Interviewer: The target is chorismate mutase from Alphaproteobacteria: MKKFNTIEEIRNEIDKLDLKIVELISQRKDLVSEVVKLKRKDQIIDQERIDQILKKLNLEAKKRGIPEVMIEKLWDIMIKSFIKYEEEIYDEVHKK

The starting minibinder is: SEELRADVRDLARYIAETKRKKAAHIVRRKEVLRQIRELKGSGGDPEELEEAQREARMLKWRVEFQADKIRFLASERAEILRALQ

Predicted complex (target, then binder):
Amino acid sequence: MKKFNTIEEIRNEIDKLDLKIVELISQRKDLVSEVVKLKRKDQIIDQERIDQILKKLNLEAKKRGIPEVMIEKLWDIMIKSFIKYEEEIYDEVHKK
Amino acid sequence: SEELRADVRDLARYIAETKRKKAAHIVRRKEVLRQIRELKGSGGDPEELEEAQREARMLKWRVEFQADKIRFLASERAEILRALQ
Repeated sequence: MKKFNTIEEIRNEIDKLDLKIVELISQRKDLVSEVVKLKRKDQIIDQERIDQILKKLNLEAKKRGIPEVMIEKLWDIMIKSFIKYEEEIYDEVHKK
Repeated sequence: SEELRADVRDLARYIAETKRKKAAHIVRRKEVLRQIRELKGSGGDPEELEEAQREARMLKWRVEFQADKIRFLASERAEILRALQ
């Protein structure tokens, strides 16, 4: 475990992690853009898929010692944000 | 056109299906909340209480997503109906 002496040192490491998180969100966005091409409008909000995502992430949070409610809140926002994105791009990606 | 009219019928079907699922989840959540109250009142099994609380949270999220789905599909259906005027 890396030893830190100052708040600023820890914040610098958090800043590095935040950039990696944003990169992963960018990759998620690219994949969502691909999958929406294959969806009907009724599949943009797919309850079975949402349940599956939350179930898997709750198990992962428990395994890693992350507070369960923390992951639930983050992915609630994540899923809702990406649903809105899918709705906004739907017609464009299905353009012939 | 007939393609747009078929879309309207499909959307109506999906909306009705989602409304039925949402209603069922609301009823189930009421049952689970009752179970939580009973477990707290009787000093029930902590593991059983935790699982019931998780189920209640999951049901709340399902209802929220189903409400969003109904709004989106209804908006899309209304747009197509206006185009058919």

Designer: None of these binders has been made or tested, so every structure and binding effect is a prediction.

Interviewer: Binder Phe72, on helix 2, rests against target Ile44 and Glu87. What would you expect F72K to do to binding?

Designer: Probably weaken it. The variant has no reliable modelled pose, but lysine may be a poor substitute for a ring covering target Ile44.

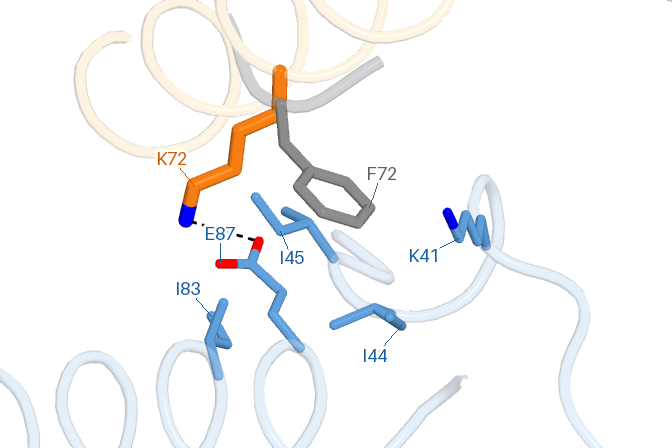
F72K near target Ile44 and Glu87, with the old side chain gray, the new one orange and target residues blue. Dashes in these pictures mark polar contacts in a single prediction; the description keeps to bonds found in a majority of the models.

Interviewer: Binder Arg62 touches target Gln47 and forms a salt bridge with target Asp51. Is binding worse after R62N?

Designer: No, it is predicted to be about the same. Asparagine hydrogen-bonds to target Gln47, perhaps offsetting the lost bridge. The binder keeps Arg62.

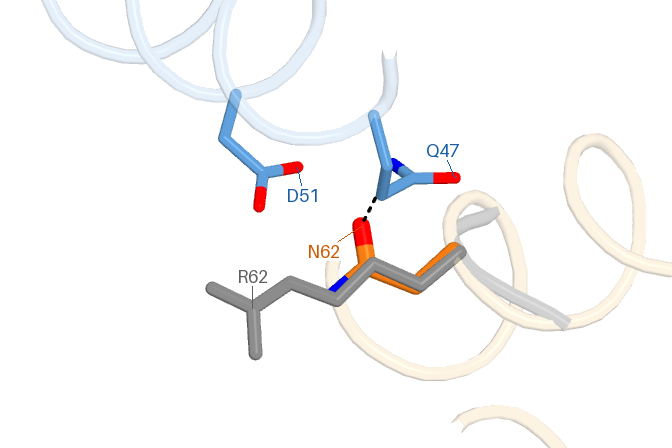
R62N beside target Gln47 and Asp51.

Interviewer: Returning to binder Phe72, against target Ile44 and Glu87, is the F72W variant stronger or weaker?

Designer: Stronger in the predictions, making it the best design so far. Tryptophan keeps both contacts, reaches target Tyr90 and hydrogen-bonds to the backbone of target Lys41. Its larger ring and NH group probably outweigh a contact lost between binder Trp61 and target Leu54.

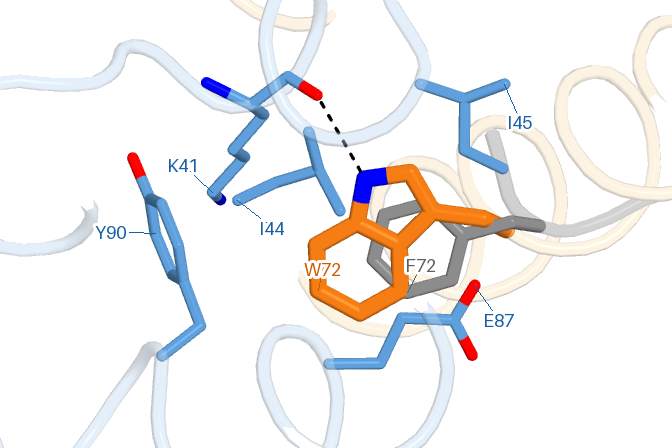
F72W among target Lys41, Ile44, Glu87 and Tyr90.

Interviewer: Binder Glu76 pairs with target Lys41 but lies near the target's similarly charged Asp91. Is E76N worth pursuing?

Designer: Not for predicted binding, which is unchanged, so glutamate stays. Asparagine hydrogen-bonds to target Lys41, and losing both an attraction and a repulsion may even out.

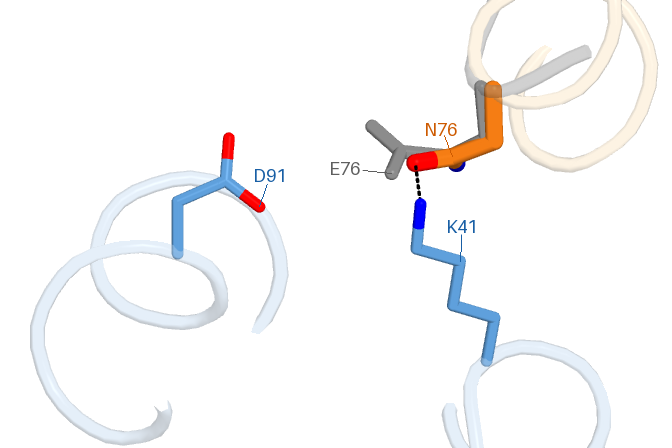
E76N with target Lys41 and Asp91.

Interviewer: Binder Trp72 contacts target Lys41, Ile44, Glu87 and Tyr90. Does W72R favour or disfavour binding?

Designer: It strongly disfavours computed binding. No dependable pose emerges, though the result, like that for lysine, suggests this site prefers an aromatic ring to a flexible, positive chain.

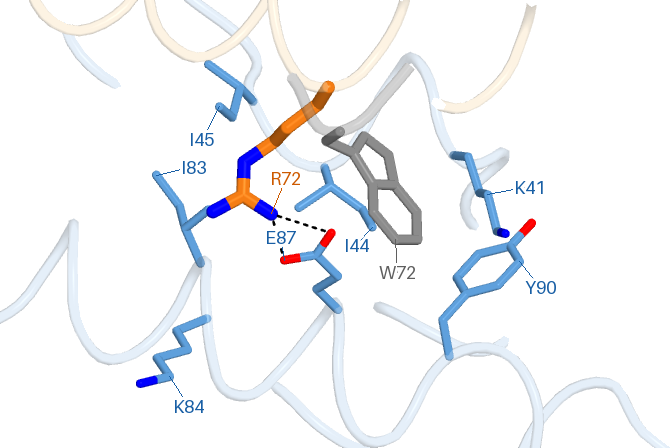
W72R near target Lys41, Ile44, Glu87 and Tyr90.

Interviewer: Binder Asp68 only grazes target Ile45. True or false: D68M strengthens binding.

Designer: True, as predicted, and it is carried forward. Methionine lies against target Lys80 and Ile83, probably supplying nonpolar contact that a short, charged aspartate cannot. Binder Trp61 also regains target Leu54, and binder Trp72 reaches target Ile45.

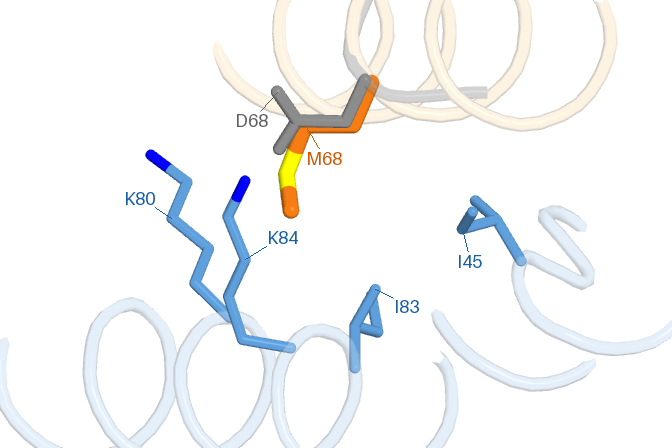
D68M beside target Ile45, Lys80 and Ile83.

Interviewer: Binder Lys69 hydrogen-bonds to the backbone of target Asp42 and Ile45, and leans on the latter. What should K69I do to binding?

Designer: I expect it to weaken binding greatly. The pose is uncertain, but an isoleucine side chain cannot donate those hydrogen bonds, which is a likely cause.

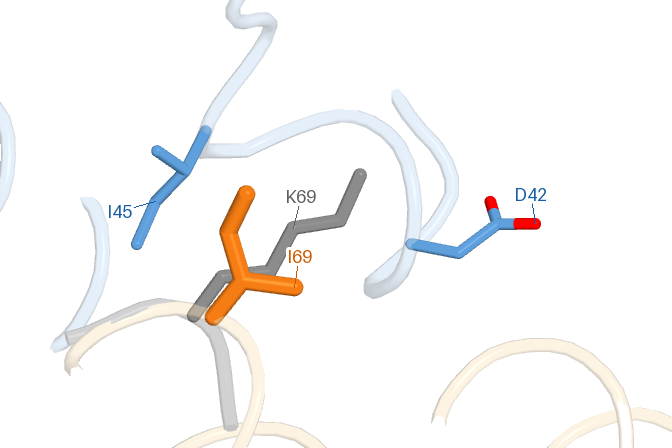
K69I with target Asp42 and Ile45.

Interviewer: Binder Gln66 hardly reaches target Gln47. Is the Q66A variant worse than the best design so far?

Designer: No, modelled binding is similar. Alanine makes equally little contact, suggesting this position contributes little. Glutamine stays.

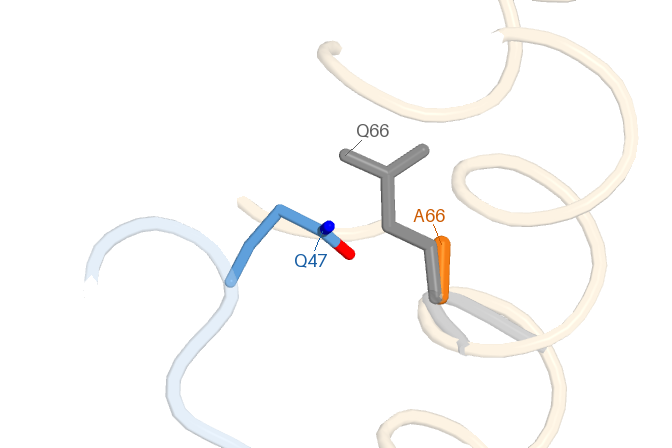
Q66A near target Gln47.

Interviewer: Binder Phe65 nestles among target Ile50, Ile79, Lys80 and Ile83. Is the F65N variant stronger or weaker?

Designer: Neither, it is predicted to be on par, so phenylalanine remains. Asparagine hydrogen-bonds to target Gln47 and Lys80. Binder Trp61 trades target Leu54 for Lys73 and Asp76, while binder Arg54 gains a salt bridge to target Glu72. These new contacts may compensate for the lost packing.

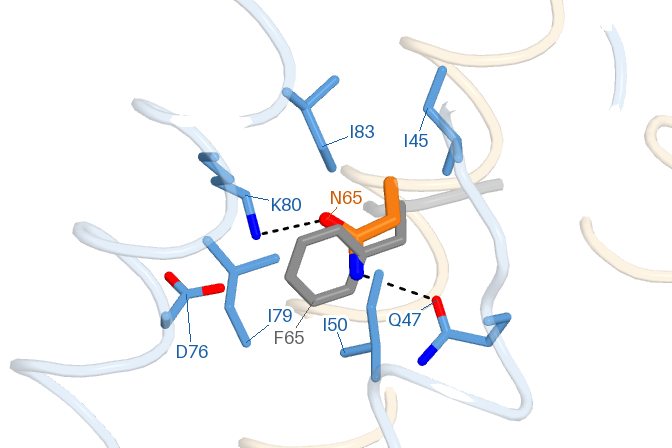
F65N among target Gln47, Ile50, Ile79, Lys80 and Ile83.

Interviewer: Binder Ile80 just brushes target Lys41. Is I80L worth pursuing?

Designer: Not for binding, which is computed to stay level. Leucine also skims that lysine, probably too lightly for its shape to matter. Isoleucine is kept.

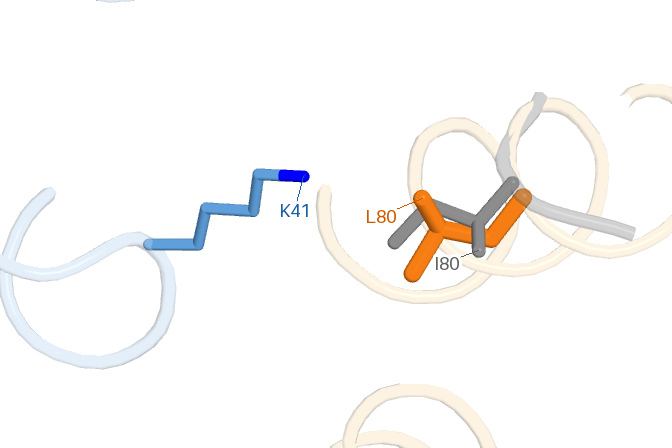
I80L near target Lys41.

Interviewer: Binder Glu79 sits close to target Asp91. Comment on whether E79K favours or disfavours binding.

Designer: It favours predicted binding and joins the best design so far. Lysine forms a salt bridge with target Asp91, so the likely benefit is repulsion turned into attraction. Binder Trp72 also gains packing against target Lys41.

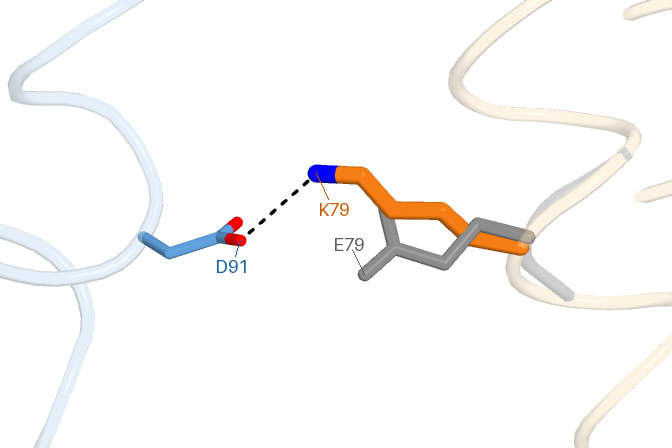
E79K beside target Asp91.

Interviewer: Binder Lys69 now rests on target Asp42 and Ile45 and bonds to the backbone of both. True or false: K69F strengthens binding.

Designer: False, modelled binding gets far weaker. Phenylalanine touches both residues but loses the hydrogen bonds, which seem to be what matters. Binder Trp72 and Leu73 also lose contacts, and a new hydrogen bond from binder Tyr14, on helix 1, to target Asp42 does not rescue the variant.

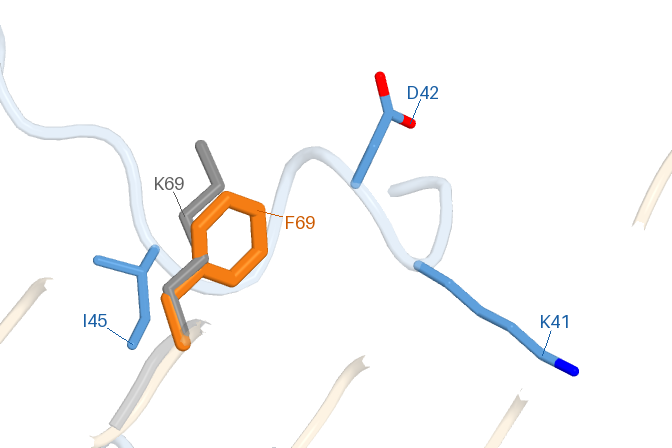
K69F with target Lys41, Asp42 and Ile45.

Interviewer: Binder Arg57 makes a salt bridge with target Glu72. What would you expect R57A to do to binding?

Designer: Probably nothing, so arginine stays. Alanine has no lasting target contact. The bridge may be dispensable, or a new hydrogen bond from binder Trp61 to target Asp76 may make up for it.

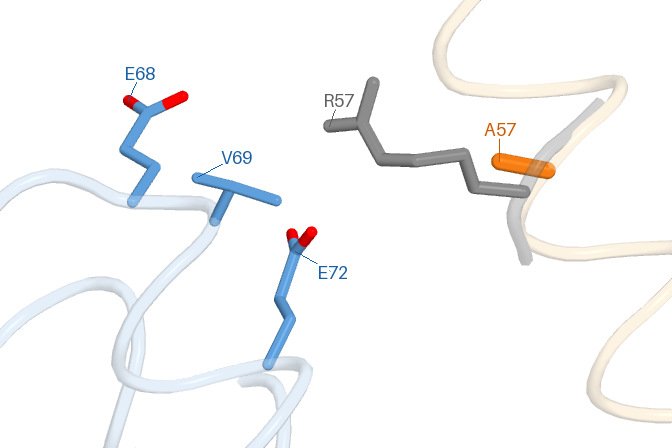
R57A near target Glu68, Val69 and Glu72.

Interviewer: Binder Lys69 still holds the target backbone at Asp42 and Ile45. Is binding worse after K69H?

Designer: Yes, it is predicted to be much worse. Histidine touches both residues but bonds to the backbone of target Lys41 instead. Binder Trp72 loses its own bond there, along with its contact with target Ile45. Lysine's reach and charged tip probably suit this backbone in a way that histidine, phenylalanine and isoleucine cannot match.

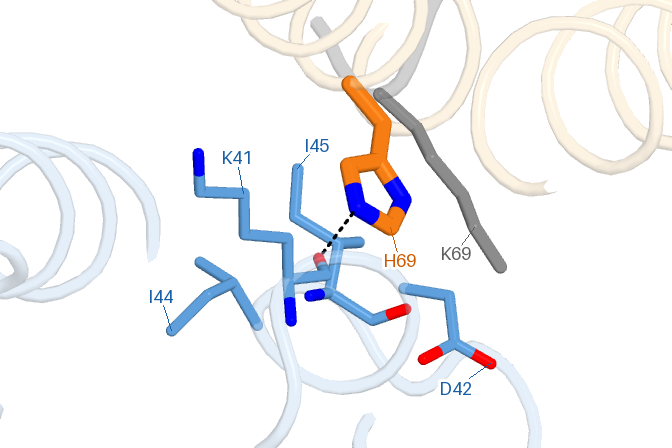
K69H beside target Lys41, Asp42 and Ile45.

Interviewer: Binder Phe65 covers target Ile50, Ile79, Lys80 and Ile83. Does F65V give a stronger or weaker binder?

Designer: Weaker, by prediction. Valine only skims target Ile45, Gln47 and Ile50, and binder Trp72 and Leu73 each lose a contact. It apparently gives up the ring's packing without the hydrogen bonds that asparagine offers in return.

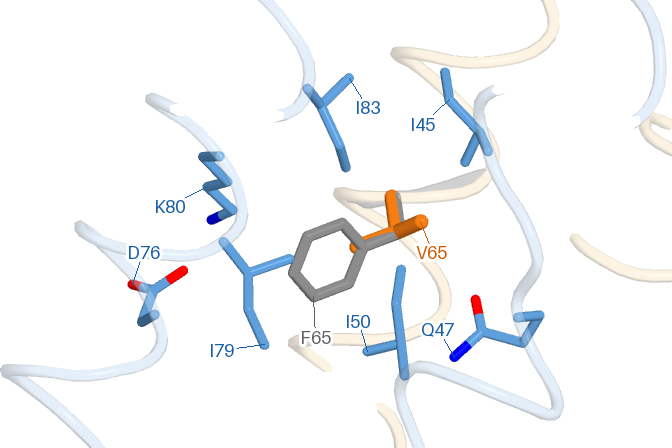
F65V among target Ile45, Gln47, Ile50, Ile79 and Ile83.

Interviewer: Binder Trp61 lies against target Leu54 and Glu72. Is W61R worth pursuing?

Designer: Yes, it is expected to bind better, and it is kept. Arginine still touches target Leu54, and also meets target Asp76 and forms a salt bridge with target Glu72. Its long chain probably preserves packing while its charge complements this acidic patch.

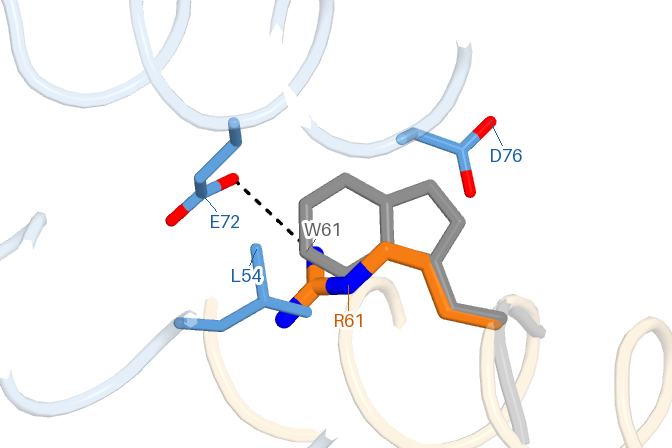
W61R with target Leu54, Glu72 and Asp76.

Interviewer: Which design is best overall?

Designer: The one combining F72W, D68M, E79K and W61R, which has a confidently modelled interface and is predicted to bind far better than the start: SEELRADVRDLARYIAETKRKKAAHIVRRKEVLRQIRELKGSGGDPEELEEAQREARMLKRRVEFQAMKIRWLASERAKILRALQ

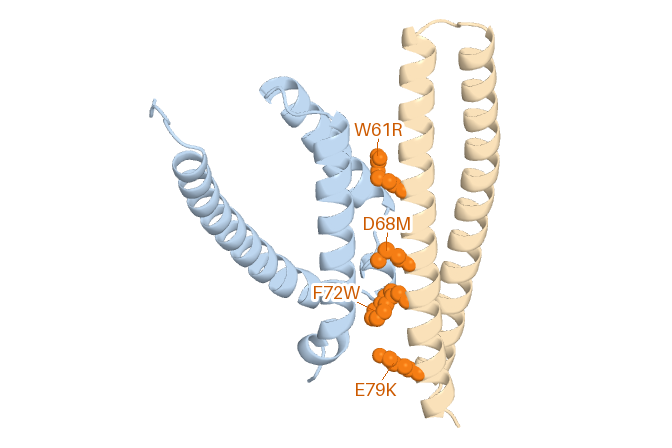
The final complex, with the target pale blue, the binder pale orange and side chains that differ from the start as orange spheres.

Interviewer: What does this target want from a binder?

Designer: The predictions favour an interface carried by binder helix 2, with Lys69 bonding to the target backbone at Asp42 and Ile45, and binder Trp72 covering target Ile44, Glu87 and Tyr90. Binder Met68 and Phe65 supply nonpolar contact around target Ile83, although a hydrogen-bonding asparagine does about as well at 65. Positive side chains suit binder positions 61 and 79, facing target Glu72 and Asp91 respectively.

Binder positions 57, 62, 66, 76 and 80 each tolerate the one replacement considered, so not every salt bridge appears essential. The predictions argue against replacing the binder's Lys69, or giving it lysine or arginine at 72, valine at 65, aspartate at 68 or glutamate at 79.